User: What is the target, and where does the binder sit on it? These are the starting sequences.

Target: MPQSKILVDTNAYLRLAKTISPLLFVPFGDNEYCLYILPELNDELGTRKLQSKFPWVDDEEFSENRKHFPQIGRKQKKSIQQTFEYVWDHVQTELPGPSRVDTWYIAYALELGVPVVTDDQDMTKLAIAFEARVMPTLELLKIMLDCGHTDMLTINGLIEYWKYFSDMPANFKADYQRLFGDQ

Binder: MRRFKNRFVEKYLEGEISREEYEREISFIVAYLDLSSIAALLKEVRSGKLSEEEFFEELMKAYREEKRRR

Computed backbone of the complex, before any changes:
């Protein structure tokens, strides 16, 4: 059974990686889910703005974990670039809001045929426009729970952490009820 | 005036360091801890059942135990 690759955007990575470590490159479940961030995002995580709020991002264990990404052949990389340019043109002319990094996520998701974890409304609108699959952070946690890769004690601790630091994902209340309402 | 056991928490409560600076240092300490094991502490400090001083003391106790194991 081929690996079920999932791309994780910046905010979802920052919400999860400290708690579920290593977050990336560790297959889980019968479907062999495996989480990745884009190489383009890795360059942004080294910025001083992110370091002031998330000092752990540059710790070796997290930075080494981010280096893993599926091999992409030259032809497929060229297709990803072309898709990026097409999507970015639409962002600039039809659907302002998404960043260049958001656009890269959509381009990779479309060309690789994989979903993106995001709570960003602008990225979600862009994904819908191009029929890319997206899921909120809580949906990824539900998948992990159902596969035995995490547990409700860990998830509850993460939610209390988000509450303490005022970092709740968008649509938390509705998504939590939908995904965990019978827990 | 409250008596504080720790100058870091005292500085925050007296406004000498911002909430953002305070949270950054708490986040650094929490990075070494299992969130499932401290979830109750997080809930209790947020609800006011535990003061920030008591919360910090419990975090540091857990932090020292974790460092001793490593």
């Amino acid at each position: 059974m081929p690996q079920s690759k999932i791309l994780v955007d910046t905010n979802a990575y920052l919400r999860l990686a400290k708690t579920i470590s290593p977050l990336l490159f560790v297959p889980f479940g019968d479907n062999e889910y495996c989480l990745y961030i884009l190489p383009e995002l890795n360059d942004e995580l080294g910025t001083r703005k992110l370091q002031s709020k998330f000092p752990w991002v540059d710790d070796e264990e997290f930075s080494e974990n981010r280096k893993h990404f599926p091999q992409i052949g030259r032809k497929q990389k060229k297709s990803i670039q072309q898709t990026f340019e097409y999507v970015w043109d639409h962002v600039q002319t039809e659907l302002p809001g998404p960043s260049r990094v958001d656009t890269w996520y959509i381009a990779y998701a479309l060309e690789l045929g994989v979903p993106v974890v995001t709570d960003d409304q602008d990225m979600t609108k862009l994904a819908i426009a191009f029929e890319a699959r997206v899921m909120p952070t809580l949906e990824l946690l539900k998948i992990m729970l159902d596969c035995g890769h995490t547990d409700m004690l860990t998830i509850n601790g993460l939610i209390e952490y988000w509450k303490y630091f005022s970092d709740m994902p968008a649509n938390f209340k509705a998504d939590y009820q939908r995904l965990f309402g019978d827990q | 005036m409250r008596r504080f056991k720790n100058r870091f928490v005292e500085k925050y409560l007296e406004g000498e360091i911002s909430r953002e600076e305070y949270e950054r240092e708490i986040s650094f300490i929490v990075a070494y801890l299992d969130l499932s094991s401290i979830a109750a502490l997080l809930k209790e400090v947020r609800s006011g059942k535990l003061s920030e001083e008591e919360f910090f003391e419990e975090l540091m106790k857990a932090y020292r135990e974790e460092k001793r194991r490593r």

Model: The target is a bacterial DNA-binding protein. The site centres on a target helix bearing the aromatic residues Tyr161, Tyr164 and Phe165, along with acidic Glu160. The binder, a 70-residue minibinder, rests against it mainly through helices 2 and 3. All structures and binding outcomes here are computed rather than measured.

User: Does Ala31→Glu with Lys43→Arg strengthen the binder's predicted hold on the target?

Model: No, predicted binding gets weaker. Ala31 on helix 2 only grazes target Lys18. Glu31 makes a backbone hydrogen bond to that lysine, and both touches and hydrogen-bonds to target Trp56 and Tyr161. Arg43 on helix 3 lies against target Glu160, as Lys43 does. Burying a charge at 31 may cost more than the bonds repay, but the changes are not separated. The starting design stays the running best.

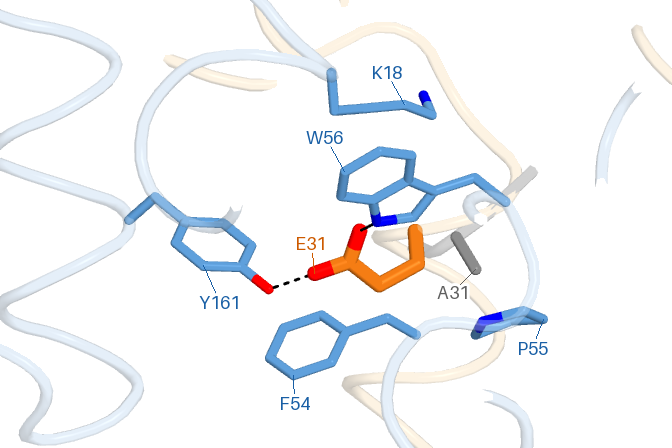
Ala31→Glu near target Lys18, Trp56 and Tyr161, with the old binder laid onto the new pose, the old side chain gray, the new one orange and target residues blue. Dashes in these pictures mark polar contacts in a single prediction; only those that persist from model to model count as bonds in the text.

User: True or false: compared with the running best, Phe28→Tyr changes predicted binding very little.

Model: False; predicted binding improves. Phe28 on helix 2 has no lasting target contact. Tyr28 lies against target Pro55, Trp56 and Asp59 and hydrogen-bonds to Asp59, so its added hydroxyl probably anchors the ring. Binder Tyr32 also gains a hydrogen bond to Asp59 and meets target Glu61 and Phe62, while binder Leu35 leaves target Thr19. This variant becomes the running best.

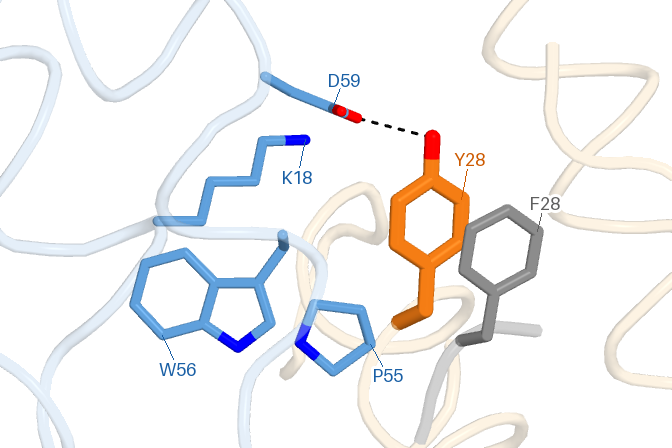
Phe28→Tyr beside target Pro55, Trp56 and Asp59.

User: Would you expect Tyr28→Phe with Leu35→Ile to loosen the binder's hold?

Model: Yes, the modelled hold loosens. Phe28 keeps only target Pro55, and binder Tyr32 and Arg70 lose target Glu61, with Tyr32 also leaving Phe62. On helix 3, Ile35 trades target Leu158 for Thr19. The missing hydroxyl is the likelier cause, since adding it alone helps. Neither change is kept.

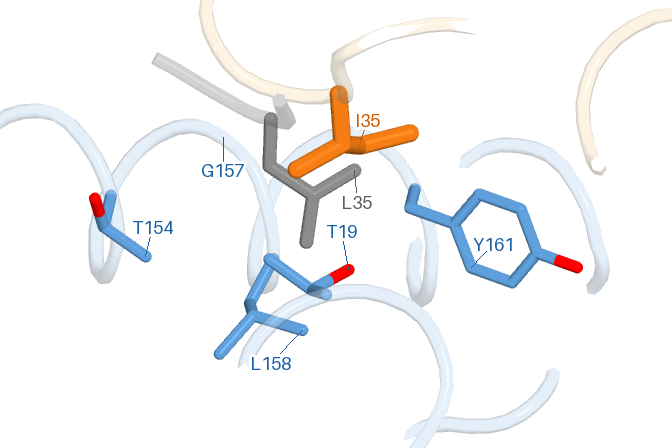
Leu35→Ile among target Thr19, Gly157, Leu158 and Tyr161.

User: Tell me whether Leu42→Phe leaves predicted binding better or worse than the running best.

Model: Neither; predicted binding looks about equal. Both side chains reach from helix 3 to target Glu160, Tyr161 and Tyr164. The spot seems to accept a larger hydrophobic group without rewarding it, and Leu42 stays.

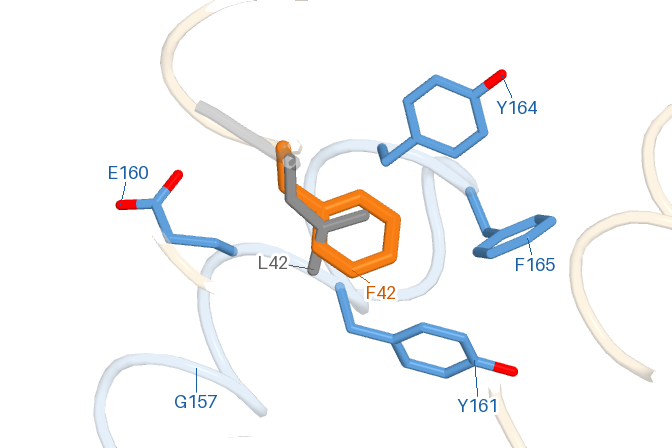
Leu42→Phe next to target Glu160, Tyr161 and Tyr164.

User: Does Tyr28→Ala make the modelled association less stable?

Model: Yes, it is predicted to be far less stable. Alanine only brushes target Pro55, giving up Trp56 and the hydrogen bond to Asp59. Binder Tyr32 also loses target Asp59, Glu61 and Phe62, which suggests that Tyr28 seats this whole stretch of helix 2. Tyr28 stays.

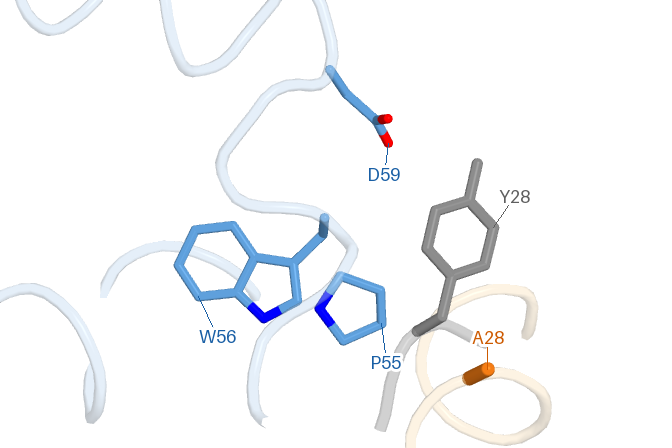
Tyr28→Ala with target Pro55, Trp56 and Asp59.

User: Does Leu35→Ile with Ser36→Ala strengthen the predicted hold?

Model: Yes, it strengthens predicted binding. Ile35 retains target Gly157, Leu158 and Tyr161 and adds Thr154. Ala36 touches target Leu153, as serine does, but a methyl group may suit that nonpolar neighbour better, and alanine favors helices. Neither change can take the credit alone, and both enter the running best.

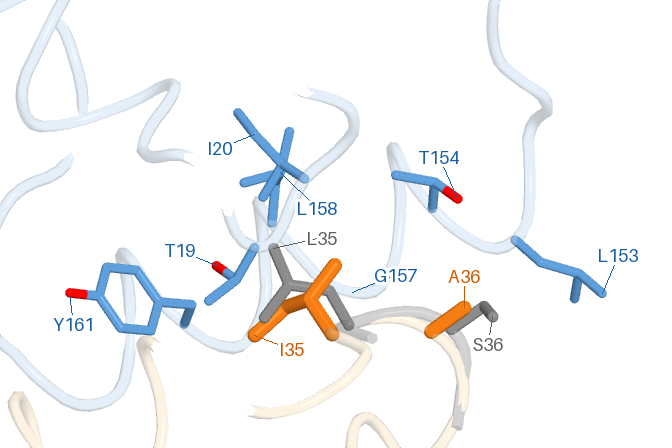
Leu35→Ile and Ser36→Ala near target Leu153, Thr154, Leu158 and Tyr161.

User: True or false: Tyr28→Gln changes predicted binding very little.

Model: False; predicted binding deteriorates sharply. Glutamine touches target Pro55 but loses Trp56 and Asp59. Binder Arg24 also lets go of target Ser52 and Pro55. Polarity alone apparently cannot replace a broad ring with a hydroxyl at its tip. The change is dropped.

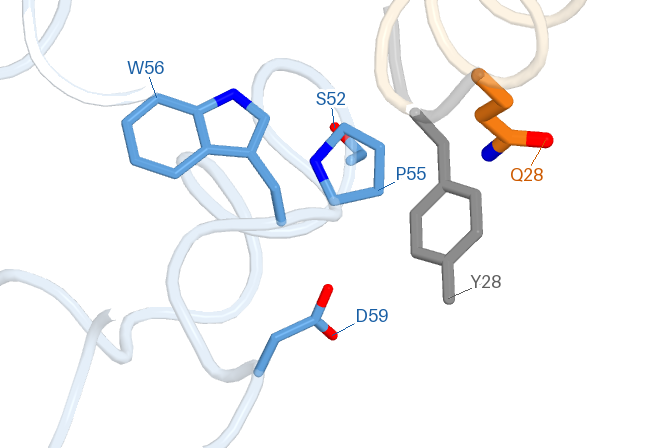
Tyr28→Gln beside target Ser52, Pro55, Trp56 and Asp59.

User: Would you expect Ser27→Leu to loosen the hold?

Model: Yes, the predicted hold loosens greatly. In the running best, Ser27 on helix 2 touches target Phe165. Leucine adds target Lys53 and Tyr161, but binder Arg24 loses its hydrogen bond to the backbone of target Ser52. A bulky nonpolar group may crowd this spot or cover polar atoms without bonding to them. Ser27 is retained.

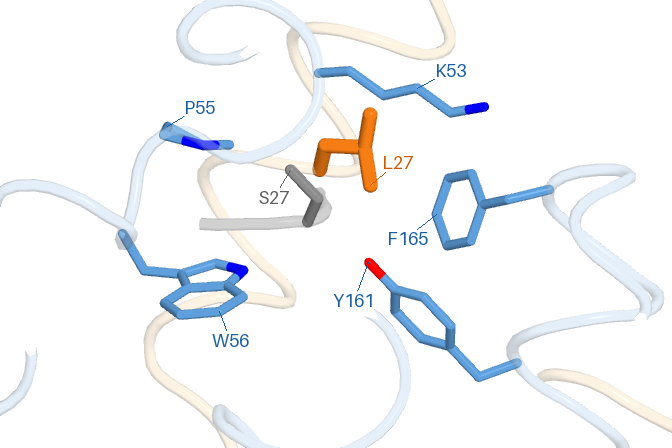
Ser27→Leu among target Lys53, Trp56, Tyr161 and Phe165.

User: Tell me whether Arg19→Lys makes predicted binding better or worse.

Model: Neither; the predictions are about equal. Arg19 on helix 2 only skims target Tyr164, and lysine keeps the charge but makes no steady contact. There seems to be little to lose, and the running best stands.

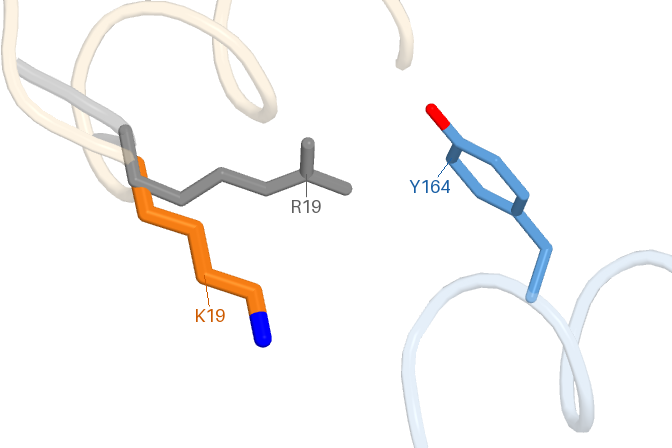
Arg19→Lys with target Tyr164.

User: Does Arg46→Gln make the modelled association less stable?

Model: No, computed stability is about the same. Arg46 on helix 3 forms a salt bridge with target Glu160 but sits against positively charged Lys163. Glutamine hydrogen-bonds to Glu160 and to the target backbone at Glu160 and Tyr164. Those bonds and the relief of repulsion plausibly offset the lost bridge. Arg46 stays.

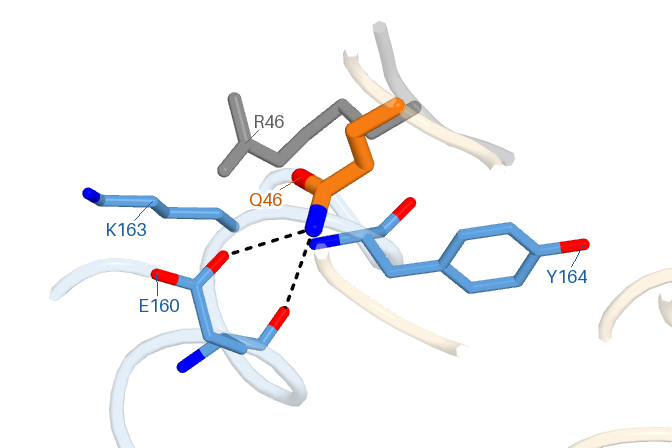
Arg46→Gln beside target Glu160, Lys163 and Tyr164.

User: Does Glu23→Val with Leu42→Arg strengthen the predicted hold?

Model: No, predicted binding gets far weaker. In the running best, Glu23 on helix 2 lies against target Phe165, and Leu42 against target Glu160, Tyr161 and Tyr164. The variant cannot be placed reliably on the target, so its contacts are unknown. A charge in leucine's largely aromatic niche may be disruptive, though valine may also contribute. Both changes are dropped.

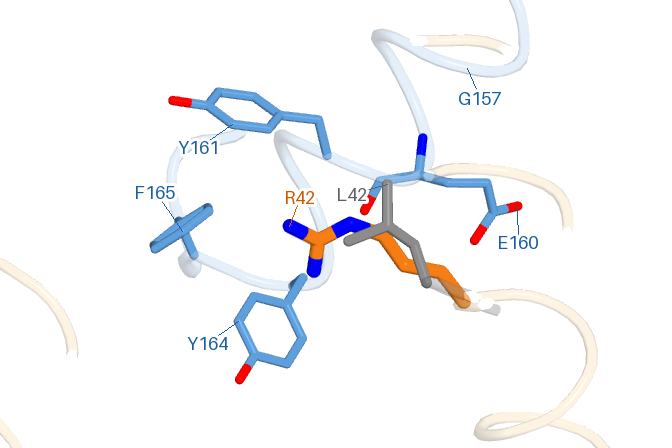
Leu42→Arg near target Glu160, Tyr161 and Tyr164, with the variant laid onto the earlier design's pose.

User: True or false: Glu23→Val with Arg46→Tyr changes predicted binding very little.

Model: False; predicted binding deteriorates greatly. Val23 still touches target Phe165, while Tyr46 meets target Glu160 and Lys163 without a salt bridge. Binder Arg19 and Tyr22 gain target Tyr164, but Arg24 loses target Ser52 and Pro55, hinting that helix 2 shifts. Glutamine at 46 gives up the bridge harmlessly, so that loss alone is an unlikely explanation. Valine, a poor helix former shared with the previous variant, is a suspect but is not isolated. Neither change is kept.

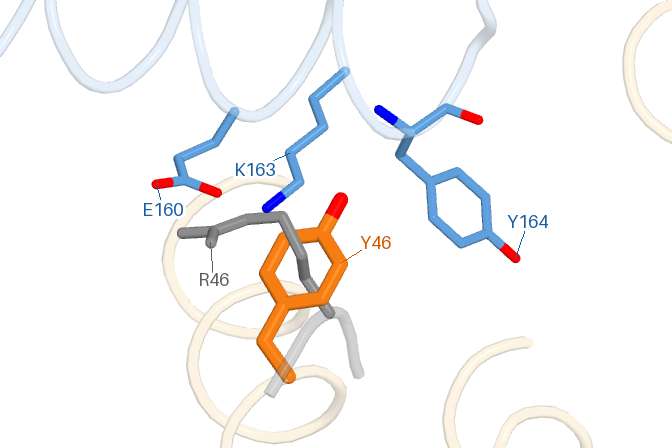
Arg46→Tyr near target Glu160, Lys163 and Tyr164, with the old binder laid onto the new pose.

User: Would you expect Ala31→Tyr with Val45→Gly to loosen the hold?

Model: Yes, the modelled hold loosens. Ala31 now fits against target Trp56 and Phe62. Tyrosine there engages target Lys18, Trp56 and Tyr161, but binder Tyr28 loses Trp56 and Tyr32 loses its bond to target Asp59, as though the new ring displaces them. On helix 3, Gly45 gives up most of valine's contact with target Tyr164 and may weaken the helix. Either change could be responsible, and both are dropped.

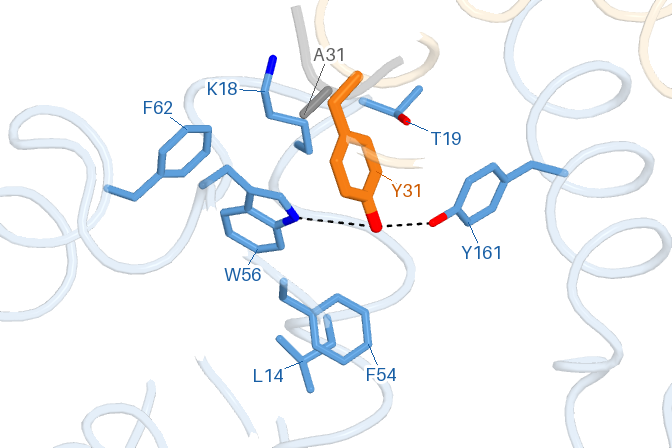
Ala31→Tyr among target Lys18, Trp56, Phe62 and Tyr161.

User: Tell me whether Arg70→Val leaves predicted binding better or worse.

Model: Neither; predicted binding looks about equal. The binder's last residue loses its salt bridge with target Glu61, while binder Arg2 picks up target Pro55. A bridge from a presumably mobile chain end may be worth little. Arg70 stays.

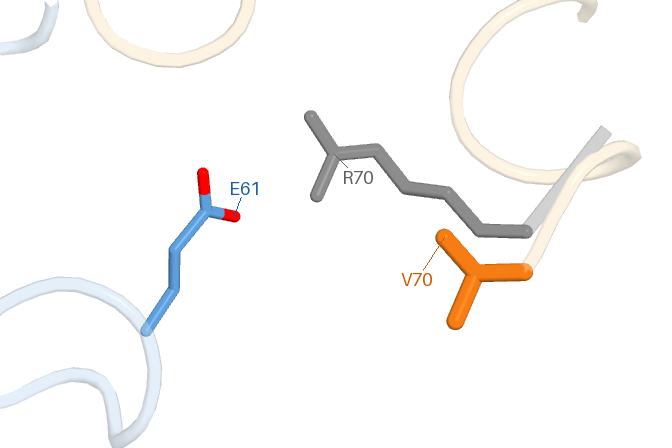
Arg70→Val with target Glu61.

User: Does Ser27→Asp with Lys43→Arg make the modelled association less stable?

Model: No, it is predicted to become more stable. Asp27 keeps target Phe165 and hydrogen-bonds to Trp56 and Tyr161, whose ring NH and hydroxyl suit a carboxylate, unlike leucine's hydrocarbon. Arg43 adds a salt bridge to its contact with target Glu160. Both may help, although Arg43 also appears in the poorer variant with Glu31, and their shares are unknown. Both join the running best.

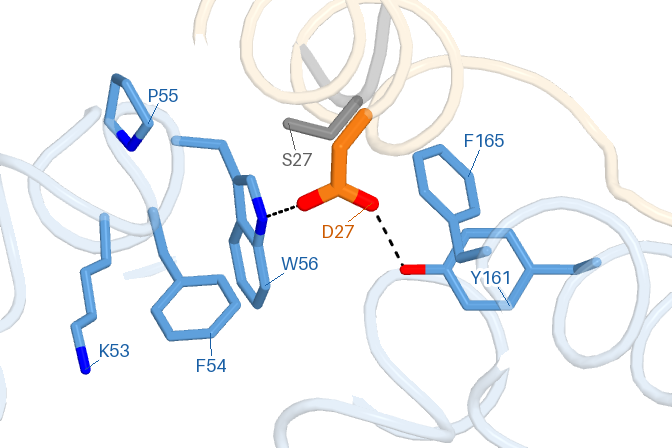
Ser27→Asp beside target Trp56, Tyr161 and Phe165.

User: Does Met60→Val with Ala62→Leu strengthen the predicted hold?

Model: No, predicted binding gets weaker. Neither helix 4 position has a steady target contact before or after. Elsewhere, binder Asp27 leaves target Phe165 and gains a salt bridge with Lys18, while binder Tyr32 loses its backbone hydrogen bond to that lysine. These contacts do not clearly explain the result; altered packing inside the binder is one possibility. The running best stands.

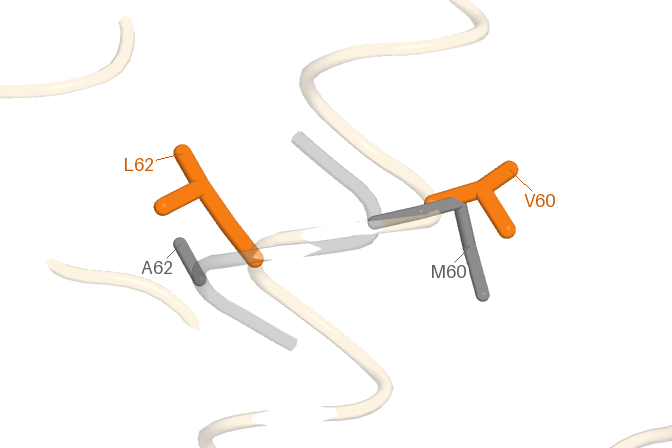
Met60→Val and Ala62→Leu, with no target residue close enough to be drawn.

User: Which design is best overall?

Model: The one carrying Ser27→Asp, Phe28→Tyr, Leu35→Ile, Ser36→Ala and Lys43→Arg. It is predicted to bind far better than the starting design, and its interface is modelled with confidence.

Its sequence: MRRFKNRFVEKYLEGEISREEYEREIDYIVAYLDIASIAALLREVRSGKLSEEEFFEELMKAYREEKRRR

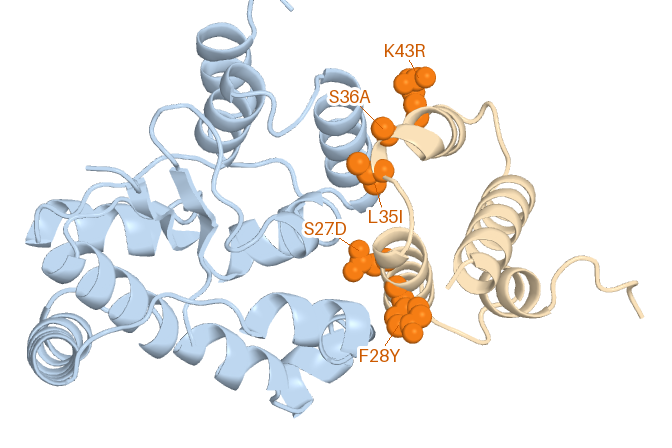
The whole final complex, with the target pale blue, the binder pale orange and side chains that differ from the start as orange spheres.

User: What does this target want from a binder?

Model: The predictions favor a binder that spans both the target's aromatic helix and its patch around Pro55, Trp56 and Asp59. The clearest preference is tyrosine at binder position 28, with a ring for packing and a hydroxyl for Asp59. Phenylalanine does worse, and alanine and glutamine far worse.

Paired changes favor aspartate at 27, bonding to target Trp56 and Tyr161, with arginine at 43 facing target Glu160. They also favor nonpolar isoleucine and alanine at 35 and 36, along the target stretch from Leu153 to Tyr161. Position 42 accepts hydrophobic leucine or phenylalanine, while the salt bridges from 46 and 70 appear dispensable.

The predictions argue against leucine at 27. Less certainly, because the changes come in pairs, they disfavor bulk or charge at 31, arginine at 42, valine at 23, glycine at 45, tyrosine at 46, and disturbing helix 4 at 60 and 62, even though those two positions lie away from the target.